# Nanobody variants against a cupin domain-containing protein from Gammaproteobacteria

Target sequence: MLLWEMISHLKADFPYTGLVNMSAPVWQVFDLDQLIEKAHKGDVDYEEFLSVPTMSCGIYYLKAGSKDMQGYHDEDELYVVLEGSGRLRVGQEDRAVKPGAVLFVRASEDHAFFEIEEDMTMLVLFAAQASGLH

Starting nanobody, numbered sequentially along the chain: EVQLVESGGGVVQPGGSLRLSCVASRIAVSDHGMAWYRQTPGNQRDWLATIARGGALFYADSVKGRFTVSRDNAKNTVYLQMNSLRPEDTALYYCRDQVNDYWGQGTLVTVSS

Backbone model:
Amino acid sequence: MLLWEMISHLKADFPYTGLVNMSAPVWQVFDLDQLIEKAHKGDVDYEEFLSVPTMSCGIYYLKAGSKDMQGYHDEDELYVVLEGSGRLRVGQEDRAVKPGAVLFVRASEDHAFFEIEEDMTMLVLFAAQASGLH
Amino acid sequence: EVQLVESGGGVVQPGGSLRLSCVASRIAVSDHGMAWYRQTPGNQRDWLATIARGGALFYADSVKGRFTVSRDNAKNTVYLQMNSLRPEDTALYYCRDQVNDYWGQGTLVTVSS
Repeated sequence: MLLWEMISHLKADFPYTGLVNMSAPVWQVFDLDQLIEKAHKGDVDYEEFLSVPTMSCGIYYLKAGSKDMQGYHDEDELYVVLEGSGRLRVGQEDRAVKPGAVLFVRASEDHAFFEIEEDMTMLVLFAAQASGLH
Repeated sequence: EVQLVESGGGVVQPGGSLRLSCVASRIAVSDHGMAWYRQTPGNQRDWLATIARGGALFYADSVKGRFTVSRDNAKNTVYLQMNSLRPEDTALYYCRDQVNDYWGQGTLVTVSS
């Protein structure tokens, strides 16, 4: 039973006539240091902390010497390198990446991080195409 | 409340295969990053794999090439296909909705000769 249905059943005796919409908040705040620490403690390569219809966000943690194995996906990706160093390959090109790099990869493009020299921590955003766009 | 129910655990010989299922209610598995973990007695839960909302797949080094995470949106179910099982894969396996931090109650996998 939804909270709104409970309130509706009580309307006969309440002066309150406006129902509070319990929809998701219009804004949220995340503490990046806490998200990073959780990822490090859990030894979790990817932990999602936000998901809404048009985007999701997570922390991607790759230990030095790890191999990044990402499959095909349908969303554009943006990576913000927060810690560590390595290389990113997209198709047949690659480049070194380090803290401060902001990396964009178009949906469906094969890519992988490799030659991880120092444990890498990245903020990752996935963006879906809005309905009705071509 | 979100509920996650794992199933498909059992006893298998080394080298065998199992497919675990995690059926979700009150969320759509297509809307959330869904993950698999395992736990042995006296240890923290170990992350194994995530399927991100958009389909990106992430795996722990210990299971790469042997385990595959997938989902069936029509059945609102996330799967973990486990191949080439080893005795050290013996554990209680959990499904998790990462954003909401909801966990299932787990399904036991025993790999023994």

All structures and binding effects described here are computed estimates that have not been tested experimentally.

## 1. p.Gly33Lys and p.Val99Ser

In the nanobody's CDR1 loop, the backbone of Gly33 hydrogen-bonded to target Glu48, while Val99 in CDR3 rested against target Glu48, Phe49 and Leu50. The predicted effect of replacing both was strongly negative, and no reliable binding position emerged. Lysine may have crowded the interface, or serine may have offered too little hydrophobic surface.

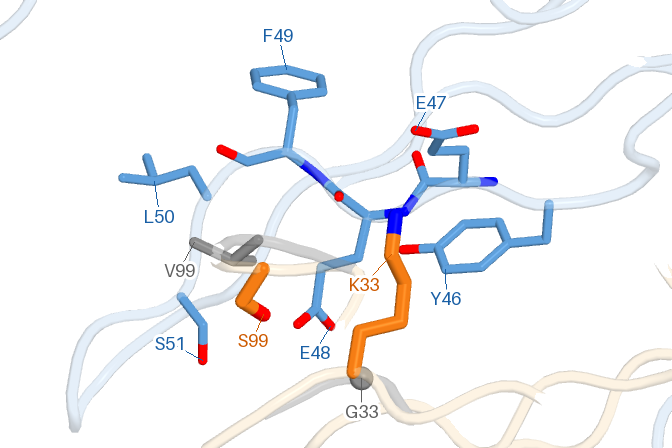
p.Gly33Lys and p.Val99Ser overlaid on the earlier pose, with old side chains gray, new ones orange and target Tyr46 to Ser51 blue. Each close-up shows one of several predicted models, with close polar atoms joined by dashes; the text counts only contacts that most of the models share.

## 2. p.Val99Ile

Nanobody Val99, lying along target Glu48 to Leu50, was lengthened by one carbon. The variant ranked about level with the starting design and was not kept. Isoleucine additionally reached target Ser51, without a predicted benefit.

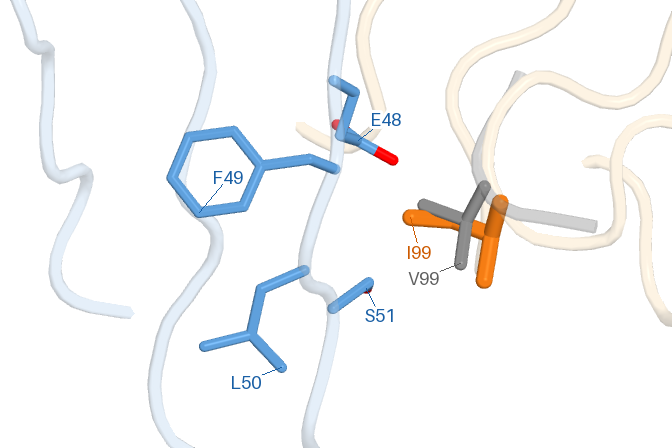
p.Val99Ile beside target Glu48, Phe49, Leu50 and Ser51.

## 3. p.Arg96Tyr and p.Gln98Arg

In CDR3, Arg96 formed a salt bridge with target Glu47, despite sitting near the like charge of target Lys38. Gln98 touched Glu47 and hydrogen-bonded to the target backbone at Tyr46 and Glu48. The modelled interaction became much weaker, leaving the complex uncertain. Moving the positive charge along the loop probably disturbed these polar pairings.

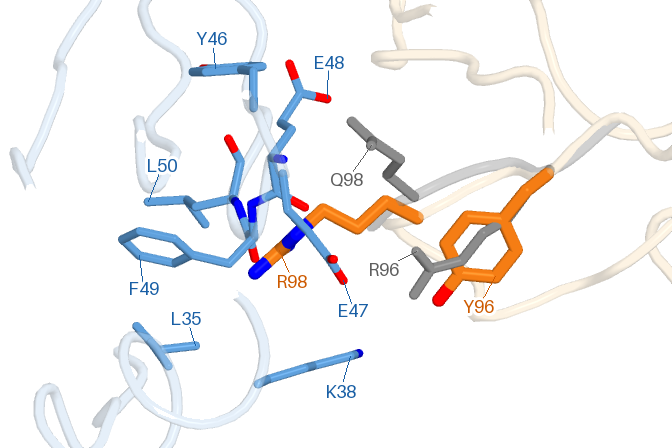
p.Arg96Tyr and p.Gln98Arg overlaid on the earlier pose near target Lys38 and Tyr46 to Leu50.

## 4. p.Arg53Gln and p.Phe58Gln

Both mutations were in CDR2. Arg53 hydrogen-bonded to the target backbone at Val52 and Pro53, touched Met55 and paired with Glu75; Phe58 lay against target Tyr46 and Tyr60. This variant ranked far lower and could not be placed reliably. Losing the charge, the aromatic ring or both could account for that.

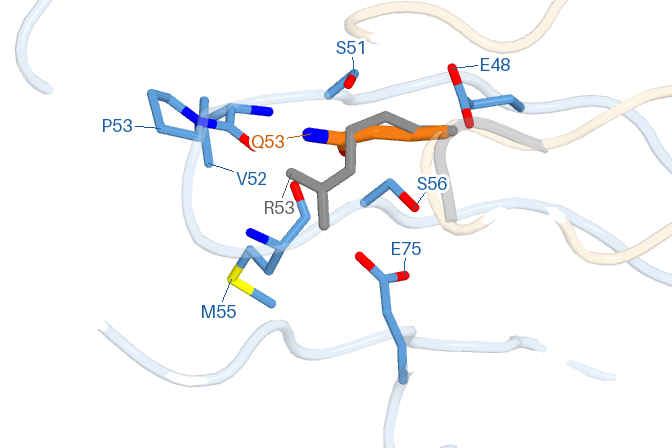
p.Arg53Gln overlaid on the earlier pose near target Val52, Pro53, Met55 and Glu75.

## 5. p.Gly33Arg and p.Phe58Ile

These mutations replaced nanobody Gly33, bonded to target Glu48, and Phe58, next to target Tyr46 and Tyr60. Together they had a large negative predicted effect, with no convincing arrangement of the two proteins. Arginine may have been too bulky, and isoleucine, though hydrophobic, lacks a flat aromatic face.

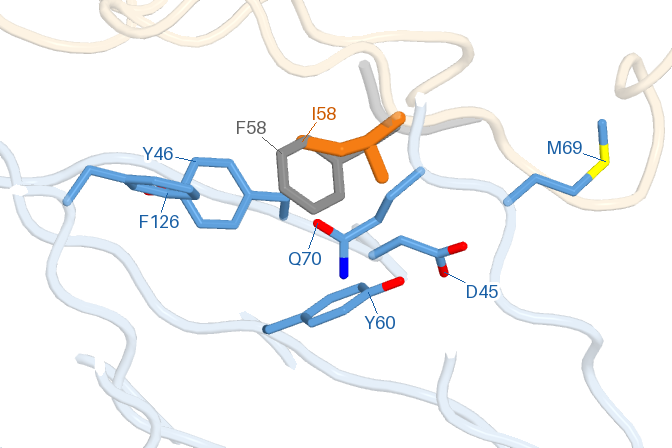
p.Phe58Ile overlaid on the earlier pose near target Asp45, Tyr46 and Tyr60.

## 6. p.Leu57Arg

Leu57 in CDR2 only grazed target Met69, Gln70 and Gly71. The modelled interaction was essentially unchanged, so the starting design stayed. Arginine was just as peripheral, suggesting that this side chain mattered little, although nanobody Gly54 gained a backbone hydrogen bond with target Asp74.

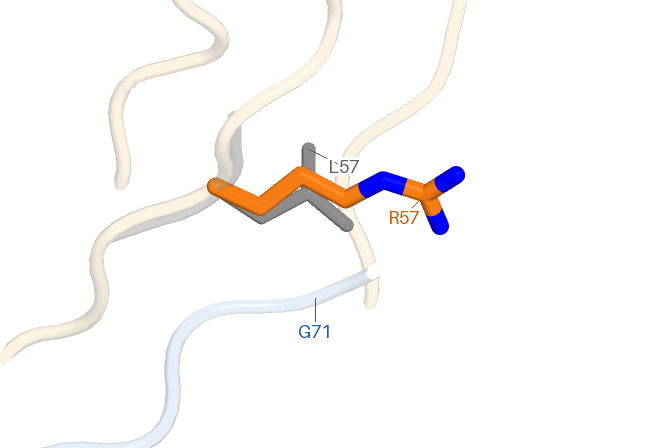
p.Leu57Arg near target Gly71.

## 7. p.Gly54Ser

Gly54 in CDR2 made faint contact with target His73, Asp74 and Glu75. With serine, the variant ranked higher and became the best design so far.

Ser54 settled against target Glu75 and Phe126. Nanobody Arg53 gained hydrogen bonds to target Glu48 and Ser51, and Phe58 reached target Asp45. Meanwhile, nanobody Thr50 lost its bond to target Tyr46, Ala56 drew away from Phe126, and Val99 from Phe49. Serine is less flexible than glycine and may have steadied the loop in a better position.

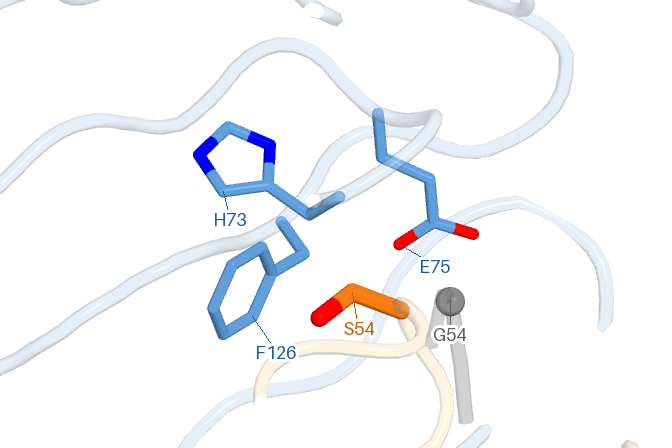
p.Gly54Ser with target His73, Glu75 and Phe126.

## 8. p.Gly33Asp and p.Phe58Tyr

Nanobody Gly33 faced target Glu48, and Phe58 now touched target Asp45, Tyr46 and Tyr60. The modelled interaction weakened sharply, and no dependable pose remained. Aspartate could have been repelled by Glu48, or tyrosine's hydroxyl could have fitted poorly; the pair did not separate these possibilities.

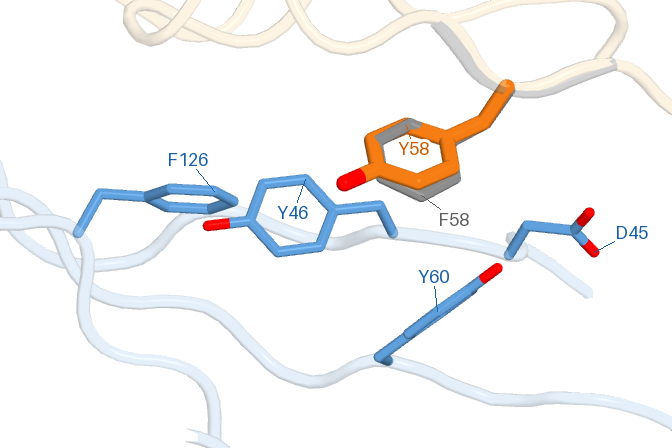
p.Phe58Tyr overlaid on the earlier pose near target Asp45, Tyr46, Tyr60 and Phe126.

## 9. p.Gly33Ala and p.Gln98Lys

Nanobody Gly33 and Gln98 both contacted target Glu48, with Gln98 bonding to the target backbone there and at Tyr46. The variant ranked much lower, and its placement was uncertain. Lysine cannot both donate and accept hydrogen bonds as glutamine's amide can, though the added methyl at position 33 could also have contributed.

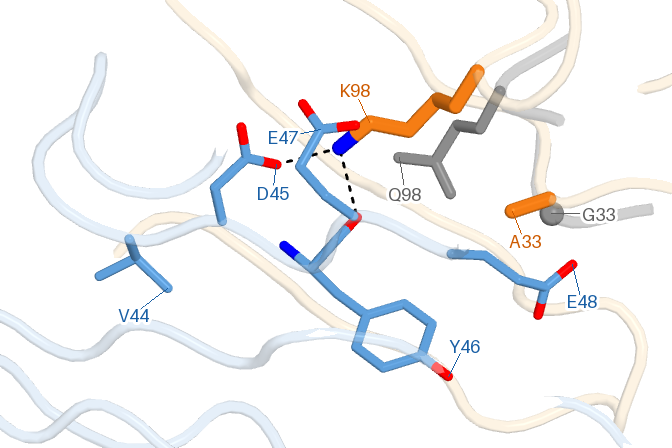
p.Gly33Ala and p.Gln98Lys with target Val44 to Glu48.

## 10. p.Ala52Met

The small Ala52 in CDR2 sat against target Tyr46. Enlarging it had a strongly negative predicted effect. Methionine kept Tyr46 and reached target Phe126, and nanobody Ala56 touched target His73, but the backbone of nanobody Arg53 lost its bond to target Glu48. The extra bulk may have displaced the loop, outweighing the added contacts.

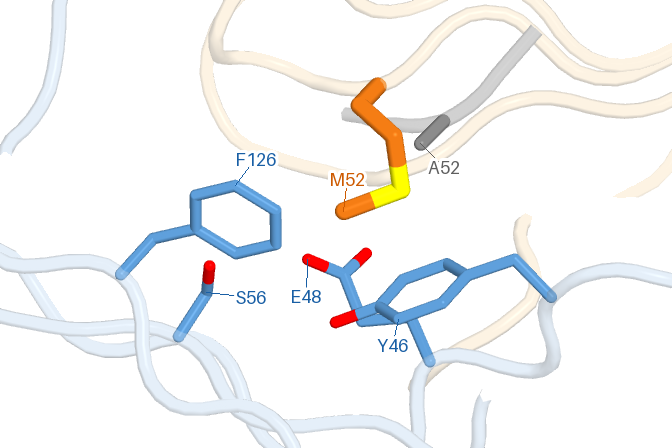
p.Ala52Met among target Tyr46, Glu48, Ser56 and Phe126.

## 11. p.Val99Ile

This mutation returned in the design carrying Ser54, where nanobody Val99 touched target Glu48 and Leu50. The modelled interaction grew stronger, and the mutation was carried forward. Ile99 spanned target Glu48 to Ser51, recovering Phe49. It may have filled a gap left after p.Gly54Ser, which would explain why the same mutation had been neutral earlier.

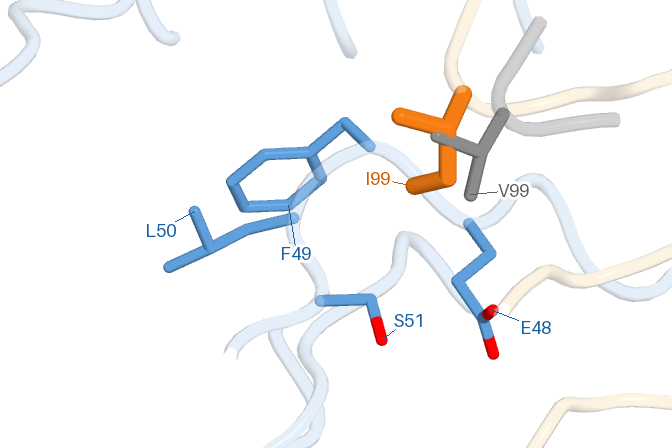
p.Val99Ile along target Glu48 to Ser51.

## 12. p.Arg53Ile

Nanobody Arg53 now hydrogen-bonded to target Ser51 and the backbone of Val52, Pro53 and Met55. It also touched target Ser56 and bonded to Glu48 through its own backbone. Isoleucine ranked far lower, yielding no trustworthy complex. This single mutation suggested that the site needed arginine's reach and hydrogen-bond donors.

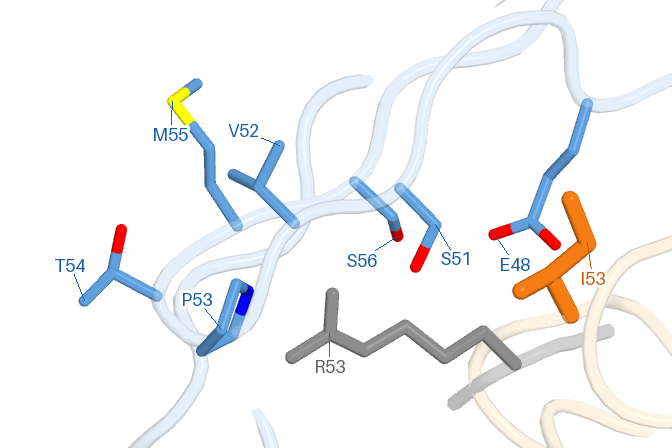
p.Arg53Ile with target Glu48 and Ser51 to Ser56.

## 13. p.Thr50Val and p.Arg53Leu

Nanobody Thr50 only skimmed target Val44 and Tyr46, whereas Arg53 held its network along the target from Ser51 to Ser56. The predicted effect was severely negative, with the binding position unresolved. Given the previous variant, losing arginine was probably sufficient; valine's contribution remained unknown.

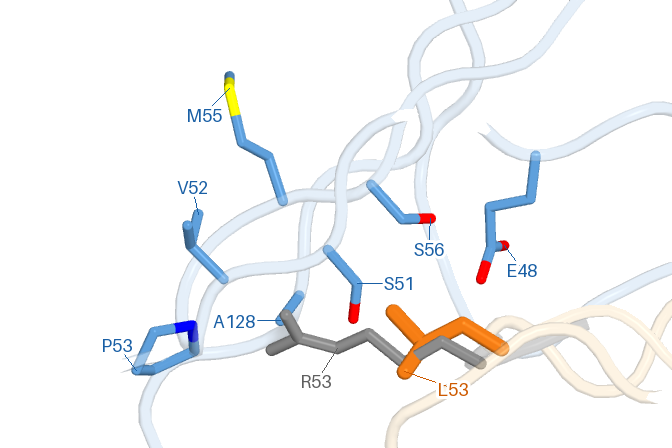
p.Arg53Leu with target Glu48, Ser51, Val52, Pro53, Met55 and Ser56.

## 14. p.Ile99Leu

Nanobody Ile99, which covered target Glu48 to Ser51, was exchanged for its isomer. The modelled interaction got weaker, so isoleucine stayed. Leucine touched the same residues, while nanobody Arg53 traded its bond to target Pro53 for contact with Met55 and a salt bridge with Glu75. These contacts did not clearly explain the decline; isoleucine's branching may simply have fitted better.

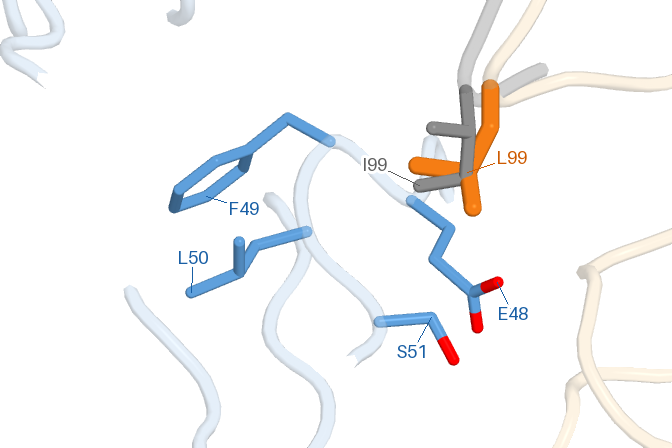
p.Ile99Leu against target Glu48 to Ser51.

## 15. p.Gly33Ala and p.Ala56Lys

Nanobody Gly33 bonded to target Glu48, and Ala56 in CDR2 lay at the edge of contact with target Tyr72 and Phe126. The predicted effect was positive, and both mutations entered the best design so far.

Lys56 extended along target His73 and Phe126, formed a salt bridge with Glu77 and hydrogen-bonded to Tyr79 and His111. Its long nonpolar stem and charged tip appeared well matched to this site. Ala33 kept the backbone bond and nestled against Glu48, while nanobody Gln98 lost its contacts with target Glu47 and Glu48. Neither mutation was tested alone, so the credit could not be divided. Alanine's acceptance here did suggest that p.Gln98Lys had been the problem in variant 9.

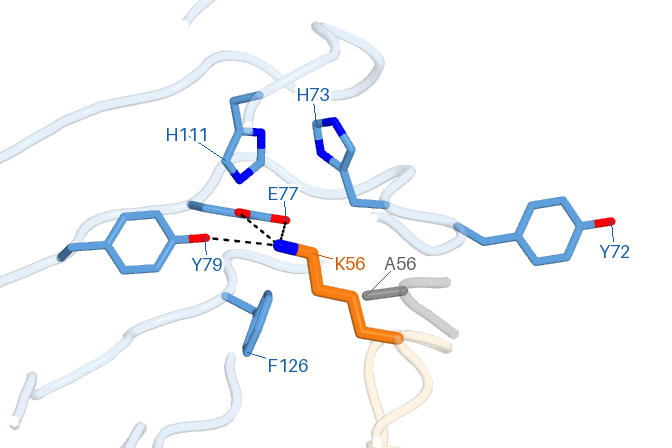
p.Ala56Lys among target Tyr72, His73, Glu77, Tyr79, His111 and Phe126.

## 16. p.Lys56Gln and p.Asp101Asn

Nanobody Lys56 paired with target Glu77 amid its other contacts, and Asp101 in CDR3 paired with target Lys38. Neutralizing both made the modelled interaction far weaker, without a credible pose. Neither amide can form a salt bridge, and either loss may have mattered.

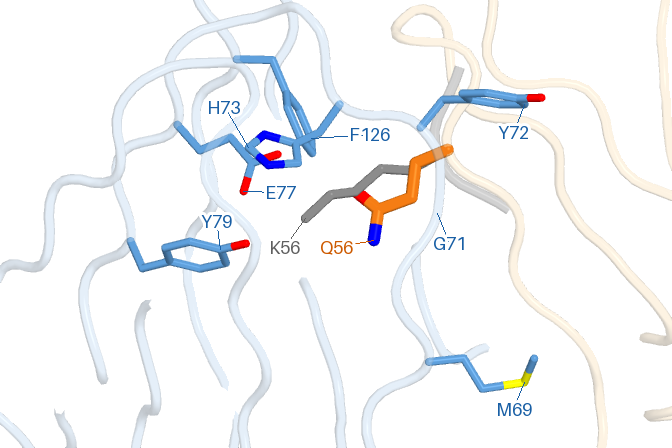
p.Lys56Gln overlaid on the earlier pose near target His73, Glu77, Tyr79 and Phe126.

## 17. p.Asp31Leu and p.Ser54Arg

The backbone of Asp31 in CDR1 hydrogen-bonded to target Ser51, and nanobody Ser54 touched target Phe126. The variant fell far down the ranking and could not be positioned with confidence. Leucine could in principle retain a backbone bond, making crowding by arginine a plausible but unproven cause.

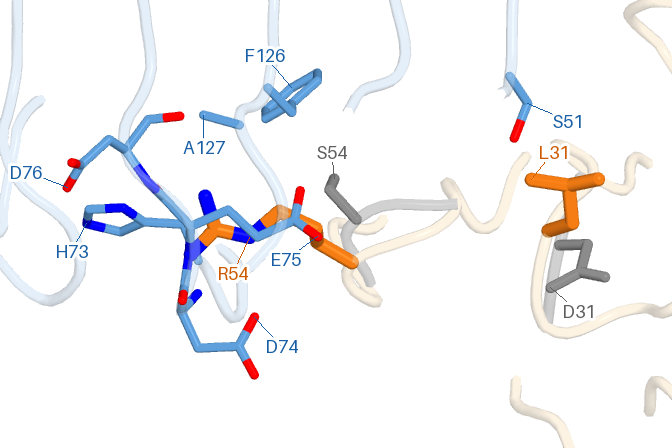
p.Asp31Leu and p.Ser54Arg overlaid on the earlier pose near target Ser51, His73 to Asp76 and Phe126.

## 18. p.Phe58Gly

This mutation removed the nanobody ring lying against target Asp45, Tyr46 and Tyr60. A large negative effect was predicted. Glycine merely brushed Asp45. Nanobody Arg53 gained contact with target Met55, Tyr59 with Met69, and Ser54 a backbone bond with Asp74, but these apparently could not replace the aromatic packing.

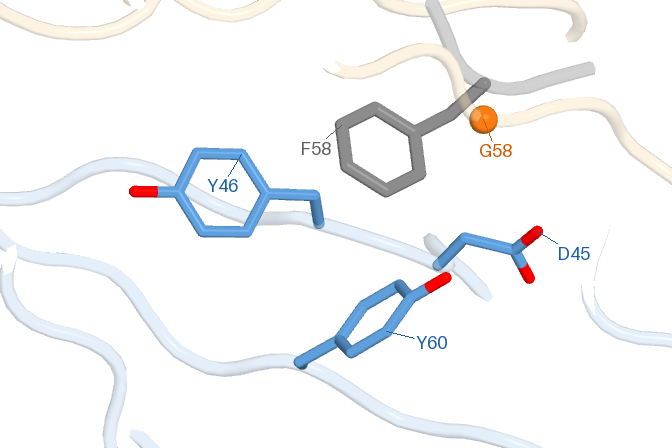
p.Phe58Gly with target Asp45, Tyr46 and Tyr60.

## What the predictions favored

The best design overall was variant 15, carrying p.Gly33Ala, p.Gly54Ser, p.Ala56Lys and p.Val99Ile. It ranked far higher than the starting nanobody, and its interface was predicted with confidence.

Final sequence: EVQLVESGGGVVQPGGSLRLSCVASRIAVSDHAMAWYRQTPGNQRDWLATIARSGKLFYADSVKGRFTVSRDNAKNTVYLQMNSLRPEDTALYYCRDQINDYWGQGTLVTVSS

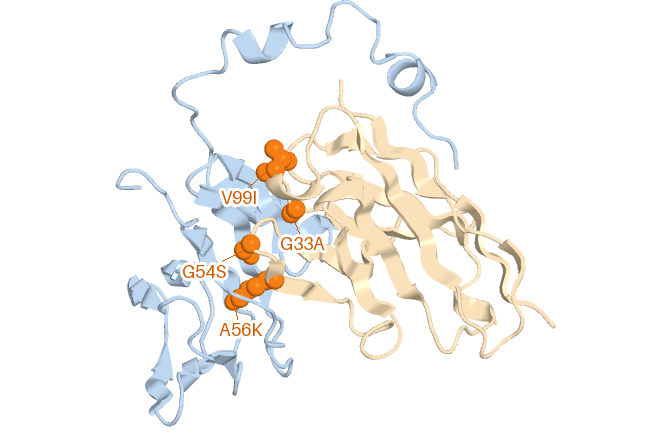
The final complex, with the target pale blue, the nanobody pale orange and side chains that differ from the start as orange spheres.

In CDR2, the predictions favored arginine at 53 for hydrogen bonding around target Ser51 to Pro53, and phenylalanine at 58 against target Tyr46 and Tyr60. Small residues suited the neighboring positions: alanine at 52 and serine at 54. Lysine at 56, which arrived together with alanine at 33, complemented target Glu77, Tyr79 and His111.

Along target Glu48 to Ser51, isoleucine was preferred at nanobody position 99 once Ser54 was present. The best design also retained framework Trp47 against target Val44 and Asp45, backbone bonds from positions 31 and 33, Gln98's bond to target Tyr46, and salt bridges from Arg96 to target Glu47 and Asp101 to target Lys38.

The clearest predicted penalties came from a hydrophobic residue at nanobody position 53, methionine at 52 and removal of the ring at 58. On weaker evidence from paired mutations, the predictions also disfavored charged residues at 33, basic residues at 98, arginine at 54 and loss of the salt bridges.